# Side-chain replacements in a nanobody against a YCII-related protein

The target was a YCII-related domain-containing protein from the Terrabacteria group.

Target sequence: MLFMLIVKASKNSESGNFPDVNLIEAMNKYNENLINSGVRIMAKGLKPSSNGIRISYLKPGEKPVVTEGPFEEIQELIAGFIVIDVKSREEAIKWAMEMPDPQGYGEGQIELREFF

Starting nanobody (VHH), numbered sequentially along the chain: EVQLVESGGGLVQPGGSLRLSCAASGFSDFKRYVIHWVRRAPGKGEELVARIFAYSGSTYYADSVKGRFTISADISKNTAYLQMNSLRVEDTAVYYCARGEAHYLFLGDDDDFDHWGQGTLVTVSS

The two are predicted to dock like this:
Amino acid sequence: MLFMLIVKASKNSESGNFPDVNLIEAMNKYNENLINSGVRIMAKGLKPSSNGIRISYLKPGEKPVVTEGPFEEIQELIAGFIVIDVKSREEAIKWAMEMPDPQGYGEGQIELREFF
Amino acid sequence: EVQLVESGGGLVQPGGSLRLSCAASGFSDFKRYVIHWVRRAPGKGEELVARIFAYSGSTYYADSVKGRFTISADISKNTAYLQMNSLRVEDTAVYYCARGEAHYLFLGDDDDFDHWGQGTLVTVSS
């Protein structure tokens, strides 16, 4: 079963500043555990939304509207994601619960979603 | 202009040692990038050998080289090193250093490199 662990952005990740080295090492160890267990398919980080564009289809039949970042609703933005292949939904939840706070200061949020 | 220049390759006998250097220039902040050593043997694809993220000191080694190779960095010299010990014939390859942009959550597990060096040849033979 394929799941996506979606790491939501924070003010810190959107600023482009690197966090404390302890957070980096905790996340590195978590990722090593996923790899060593054979469940991690892919993991990517995203650049801050200042590097992004948004293409909005606001009216039927009209050209979409293009807006450049940064975008304001930070908690709706994605900092990165991990794709895992696990035996059950319960296993996916277990891995999601094992992730250290990815933003480091009680500001993190992850969303667990199943692929079709 | 970002440049990576490898050096230290050569001919060595099995069981021998070499130290490769990757001198970087044109980086705005060397420690914020992940430096990789990638090798290509004749007729084979790329193999990620080792990587270092100098900001945190995090390293990775392929299983084929673990315990024999050591990656390090000198931030003050913008240089990464690969110490290769107990060399084997199967270590024969062109060794490239490559730069990837770091994301603090997901260090360097894919081959998304934005700059490459010219390579340095390592030959391990009797």

All structures and binding effects described here were computed rather than measured, and would need testing by experiment.

1. The replacement H103L changed a histidine in the binder's CDR3 that lay against target Gly45 and hydrogen-bonded to the backbone of Ala79. Compared with the starting design, the variant was expected to be a weaker binder. It could not be placed reliably on the target. Leucine has no side-chain group capable of that hydrogen bond, which may explain the loss.

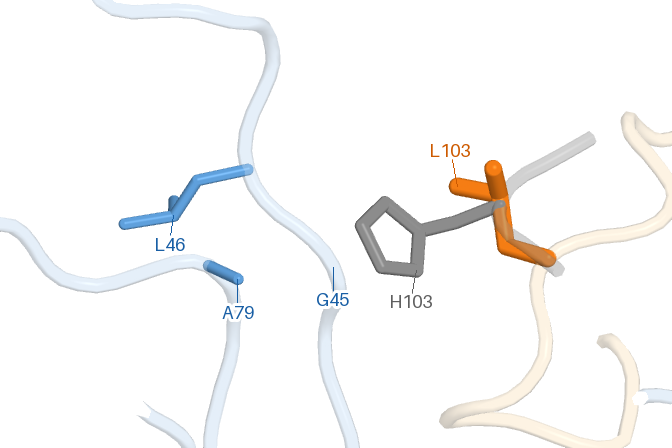
H103L near target Gly45, Leu46 and Ala79, with the old side chain in gray, the new one in orange and the target's residues in blue. Here and below, any dashes link polar atoms that lie close in one sampled model; the text goes by what most predictions agree on, which may be fewer bonds.

2. R32L and S56D were made together. Arg32 in CDR1 had rested on target Phe18, and Ser56 in CDR2 on target Val21 and Ile24. The pair was predicted to impair binding severely, and no dependable bound structure emerged. An aspartate beside hydrophobic residues and the target's acidic Glu25 was a plausible cause, although neither replacement was tested alone.

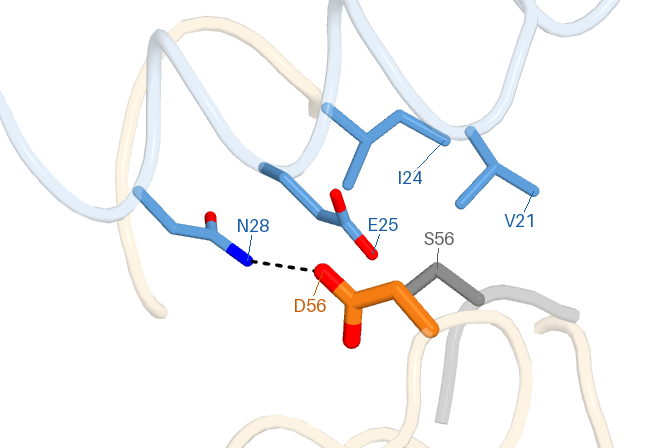
S56D beside target Val21, Ile24, Glu25 and Asn28.

3. L105Y replaced a CDR3 leucine that touched target Val7, Met27 and Pro102 and made a backbone hydrogen bond to Asn31. Predicted binding was essentially unchanged, and the starting design remained the running best. The tyrosine met target Pro19 and Pro102 and hydrogen-bonded to Gln103, which lost its bond to binder Tyr104. Binder Ser58 gained a hydrogen bond to target Asn28. The gains and losses apparently cancelled.

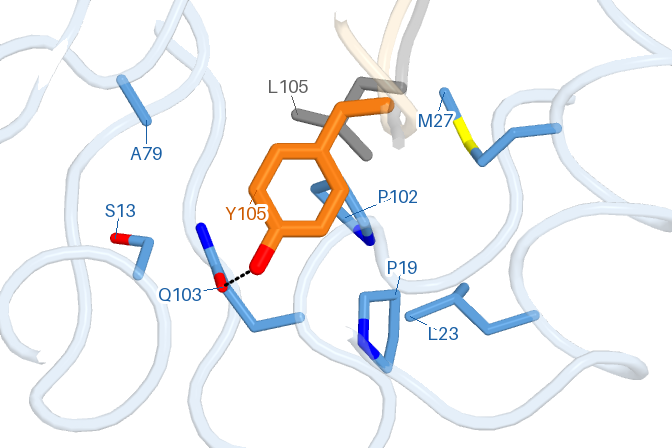
L105Y among target residues including Pro19, Met27, Pro102 and Gln103.

4. This trial combined S56I and L107I. Binder Ser56 had contacted target Val21 and Ile24, while Leu107 in CDR3 only grazed target Ile24 and Asn28. The modelled interface neither improved nor deteriorated, and the pair was set aside. Ile56 extended its reach to target Glu25 and Asn28, and Ile107 settled against Asn28, but the added contact brought no evident benefit.

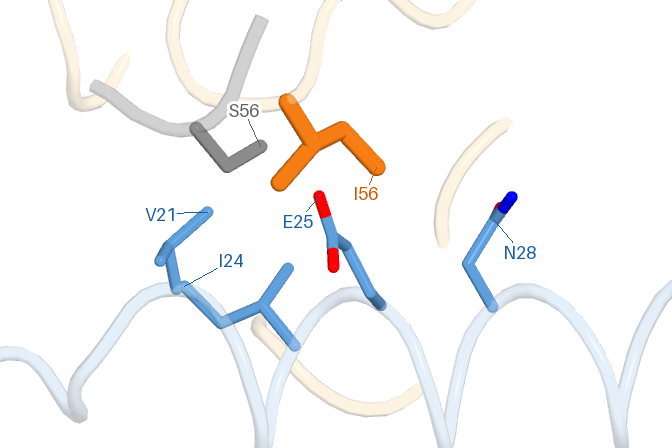
S56I with target Val21, Ile24, Glu25 and Asn28.

5. Y104W enlarged a CDR3 tyrosine that sat among target Ser13, Pro19, Leu23 and Ile24 and hydrogen-bonded to Gln103. The variant was expected to bind about as well as the running best and was not kept. Tryptophan retained only the Ser13 and Pro19 contacts, and binder Phe106 lost touch with target Phe81. The contacts did not explain why these losses cost so little.

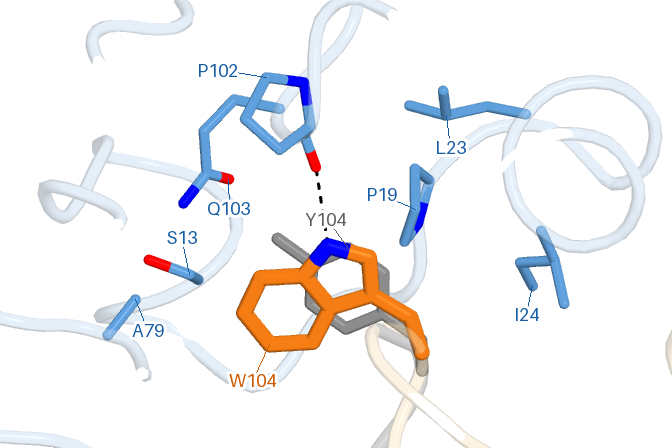
Y104W among target residues including Ser13, Pro19, Leu23, Ile24 and Gln103.

6. Y104L and L105K altered neighbouring CDR3 residues, the tyrosine bonded to target Gln103 and the leucine lying against target Val7, Met27 and Pro102. The modelled interface deteriorated sharply, leaving the binder's position uncertain. Placing a charged lysine in nonpolar surroundings was probably costly, as removing the aromatic ring may have been, but their shares could not be separated.

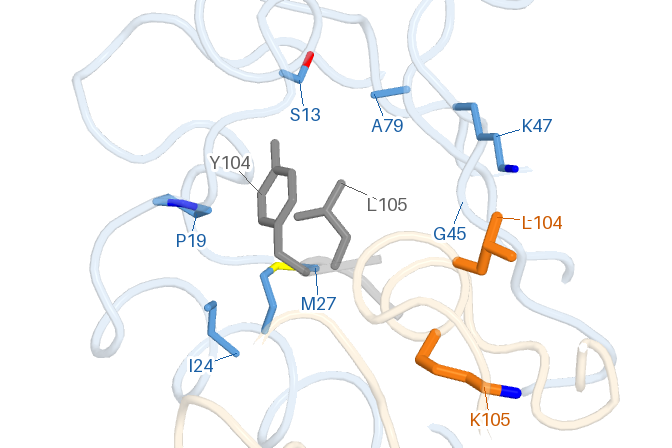
Y104L and L105K laid onto the earlier design's pose, near target residues including Pro19, Ile24, Met27 and Lys47.

7. F53Y and H103Y introduced two tyrosines. Phe53 in CDR2 had lain against target Phe18 and Ile24, and binder His103 had touched target Gly45 and bonded to the Ala79 backbone. A weaker binder was predicted, with no trustworthy geometry for the complex. The added hydroxyl at position 53 or the larger ring at 103 might have fitted poorly.

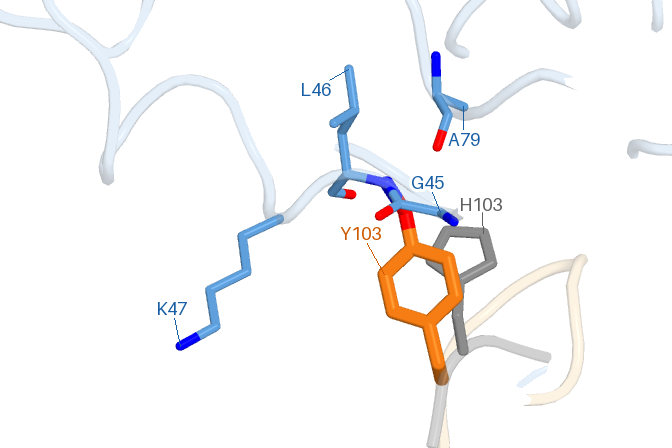
H103Y beside target Gly45, Leu46, Lys47 and Ala79.

8. S58I replaced a CDR2 serine that hydrogen-bonded to target Glu25. The modelled interface improved, and the variant became the running best. Isoleucine lay across target Ile24, Glu25 and Asn28, while binder Ser56 eased away from Ile24. Covering this helical surface with a branched hydrocarbon seemed to be worth more than the hydrogen bond, for which water could readily compete.

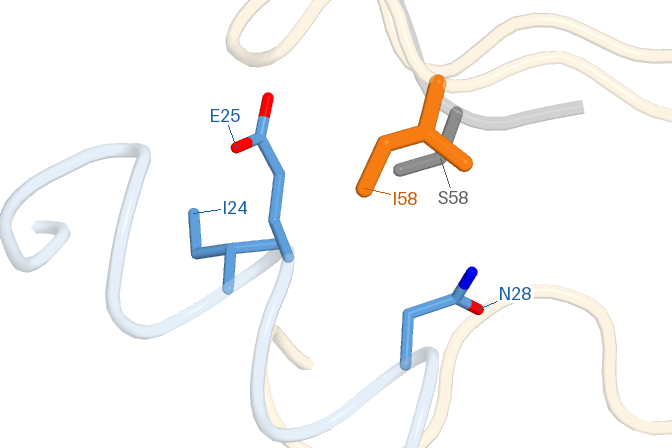
S58I with target Ile24, Glu25 and Asn28.

9. F53I exchanged the CDR2 ring that contacted target Phe18 and Ile24 for a branched aliphatic side chain. This was predicted to impair binding greatly, and no convincing bound arrangement was found. Since both residues are hydrophobic, the position probably depended on the size and flat shape of phenylalanine, which suit an aromatic partner such as Phe18.

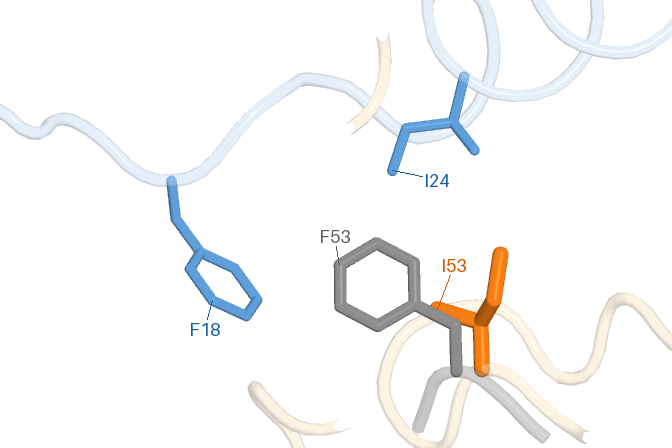
F53I beside target Phe18 and Ile24.

10. A102I and F106Q were paired in CDR3. Ala102 had only brushed target Phe18, whereas Phe106 spread over the target's strand residues Ala43 to Gly45 and Gly80 to Ile82. The variant was expected to be a weaker binder. Ile102 engaged Phe18, but Gln106 made only glancing contact. Binder Leu105 and Leu107 gained target Gly80 and Asn28, respectively, while binder Phe53, Tyr104 and Leu105 lost target Phe18, Ile24 and Met27. Crowding at Phe18 may have contributed, though the pairing left the cause open.

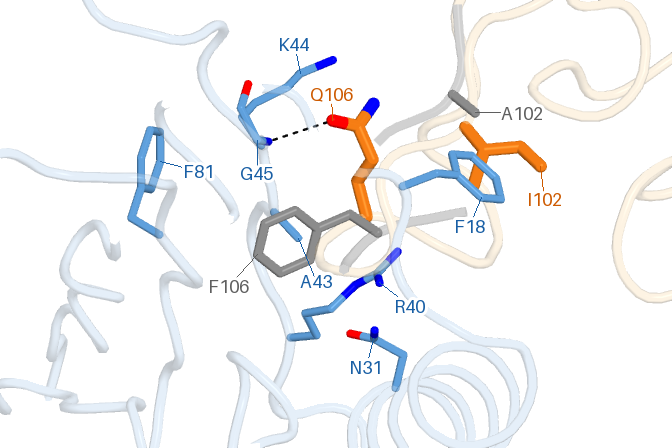
F106Q and A102I with target residues including Phe18, Ala43, Lys44, Gly45 and Phe81.

11. F106N, made alone, removed the same CDR3 ring from the target's strands. Predicted binding stayed about level, and the running best kept its phenylalanine. Asparagine touched only target Ala43. Binder Leu105 traded target Met27 and Pro102 for Lys44 and Gly80, while binder Tyr104 picked up Met27 and lost its bond to Gln103. The loop appeared able to compensate by redistributing its contacts.

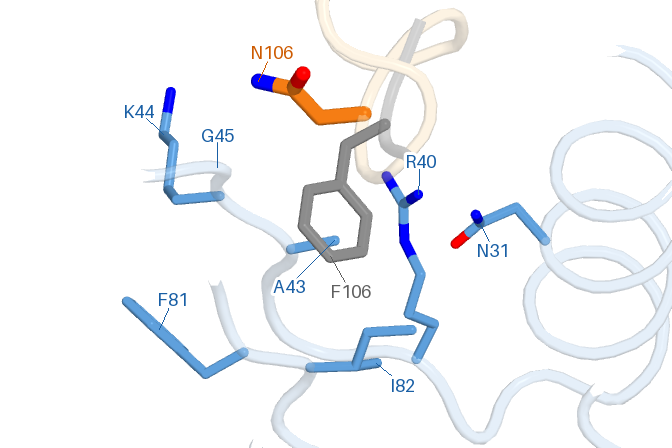
F106N near target residues including Ala43, Lys44, Gly45, Phe81 and Ile82.

12. F53S and Y104M removed two binder rings, the first touching target Phe18 and Ile24, the second touching Pro19, Leu23 and Ile24 and bonding to Gln103. The modelled interface deteriorated. Ser53 made no lasting contact, and Met104 lay on target Phe18, Pro19 and Ile24 without the hydrogen bond. Binder Lys31 and Ser56 reached Phe18 and Ile24, respectively, and binder Leu105 left target Val7 and Pro102 for Pro19. These adjustments presumably made up only part of what the rings had supplied.

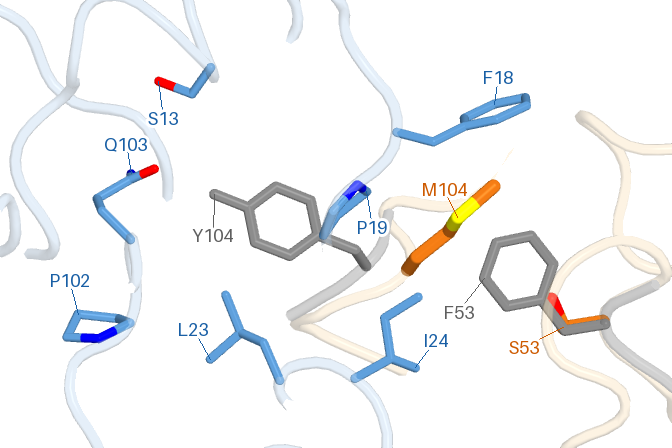
Y104M and F53S with target residues including Phe18, Pro19, Ile24 and Gln103.

13. Y55W replaced a CDR2 tyrosine that contacted target Phe18, Val21 and Ile24 and hydrogen-bonded to the backbone of Pro19. A far weaker binder was expected, and its placement could not be established. Tryptophan is bulkier and lacks the hydroxyl, so it probably could not reproduce that combination of close fit and directed bond.

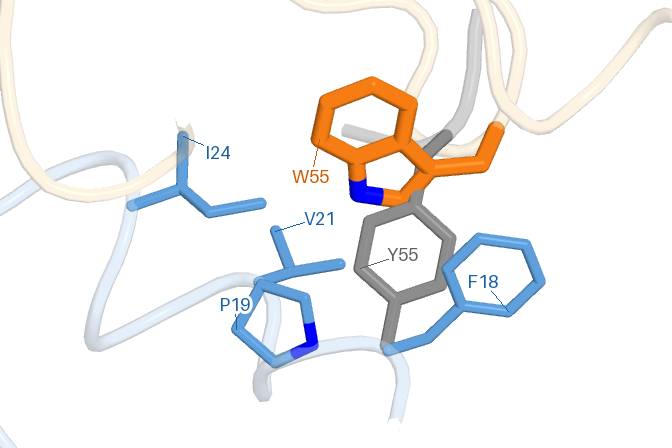
Y55W beside target Phe18, Pro19, Val21 and Ile24.

14. S56A and L107V trimmed two lightly engaged binder residues. Ser56 had skimmed target Val21, Ile24 and Glu25, and Leu107 had skimmed Ile24 and Asn28. Together they were predicted to improve binding, and both entered the running best. Ala56 rested on Ile24, while Val107 remained marginal. Binder Leu105 gained target Ala79, and binder Phe106 gained target Asn31. Smaller side chains may have let the loops seat more closely, but neither replacement could be credited alone.

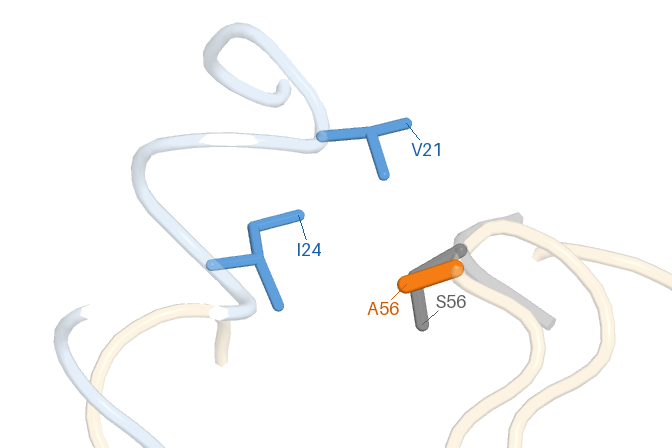
S56A with target Val21 and Ile24.

15. I58T changed the CDR2 isoleucine, which in the running best lay against target Asn28. The replacement was predicted to impair binding and was dropped. Threonine scarcely reached Asn28, and binder Leu105 lost its contact with target Ala79. Like the original serine, a short hydroxyl-bearing side chain seemed to cover this helix less well than isoleucine.

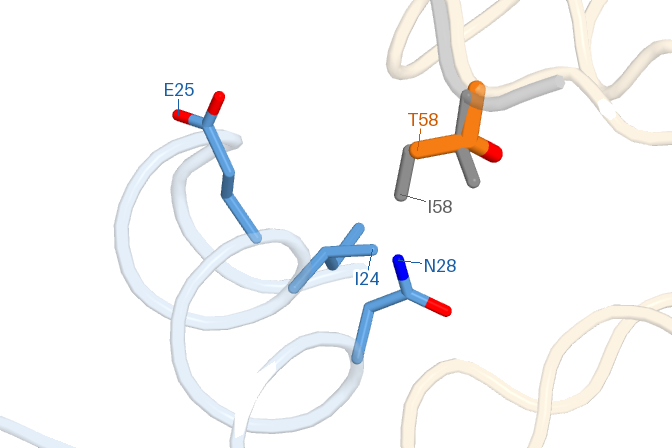
I58T beside target Ile24, Glu25 and Asn28.

16. R32F replaced the CDR1 arginine that leaned on target Phe18. The variant was expected to be a stronger binder and became the running best. Phe32 kept that contact, and binder Tyr104 now touched Phe18 as well. An aromatic ring probably matched the target's ring better than a flexible, charged chain did. The leucine tried earlier had come with S56D and so offered no clean comparison.

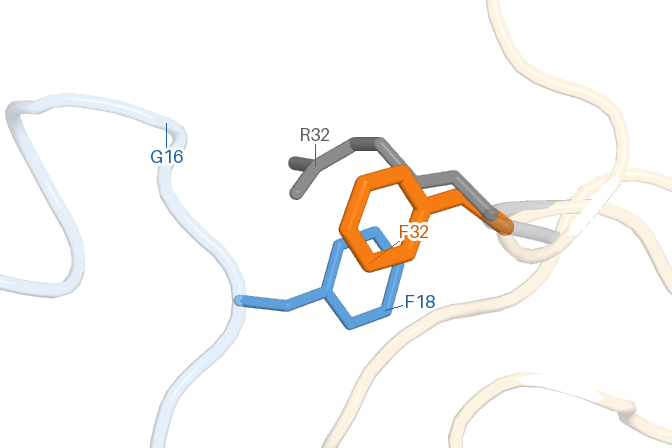
R32F with target Gly16 and Phe18.

17. K31E reversed the charge of a CDR1 lysine that had no persistent contact with the target. The modelled interface was little affected, and the lysine was retained. Glutamate also stayed clear of the target, suggesting that charge mattered little at this position.

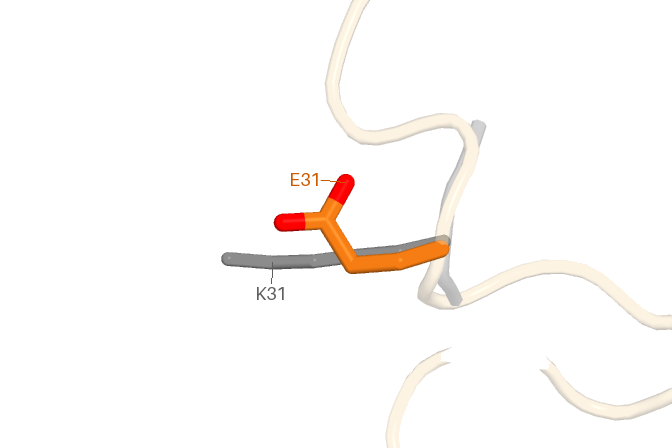
K31E, with no target residue close enough to be drawn.

18. F113Y added a hydroxyl to a CDR3 phenylalanine that did not engage the target. No appreciable change in binding was predicted, and the running best stood. The tyrosine likewise found no partner on the target, presumably because it lay too far from the interface.

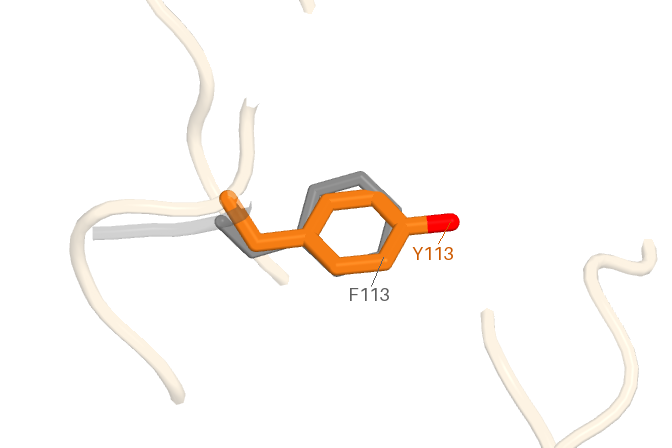
F113Y, with no target residue near enough to be shown.

The best design overall carried R32F, S56A, S58I and L107V. Its interface was modelled with confidence, and it was expected to be a much stronger binder than the starting nanobody.

Final sequence: EVQLVESGGGLVQPGGSLRLSCAASGFSDFKFYVIHWVRRAPGKGEELVARIFAYAGITYYADSVKGRFTISADISKNTAYLQMNSLRVEDTAVYYCARGEAHYLFVGDDDDFDHWGQGTLVTVSS

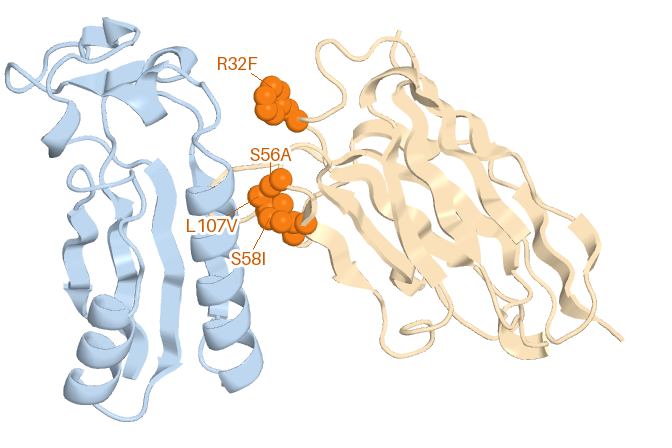
The whole final complex, with the target in pale blue, the binder in pale orange and the side chains that differ from the start as orange spheres.

The predictions favored aromatic side chains around the target's Phe18 loop and the adjoining Ile24: phenylalanine at binder positions 32 and 53, and tyrosine at 55 and 104, hydrogen-bonded to the target's Pro19 backbone and Gln103, respectively. Along the target helix from Ile24 to Asn28, they favored isoleucine at binder position 58 over serine or threonine, with the small nonpolar pair Ala56 and Val107 nearby.

In CDR3, the favored design kept a small Ala102, His103 bonded to the target backbone at Leu46 and Ala79, and hydrophobic Leu105 and Phe106 against the target's strands. Tryptophan at 104, tyrosine at 105 and asparagine at 106 were each tolerated without gain. Binder Glu101 and Asp109 formed salt bridges with target Lys47 and Arg40, although their worth was never tested.

The clearest replacements to avoid, on these predictions, were F53I, Y55W and H103L, which removed an aromatic ring or a group bonded to the target's backbone. New charges at binder positions 56 and 105, beside hydrophobic target residues, also looked unfavorable, but that evidence came only from paired replacements.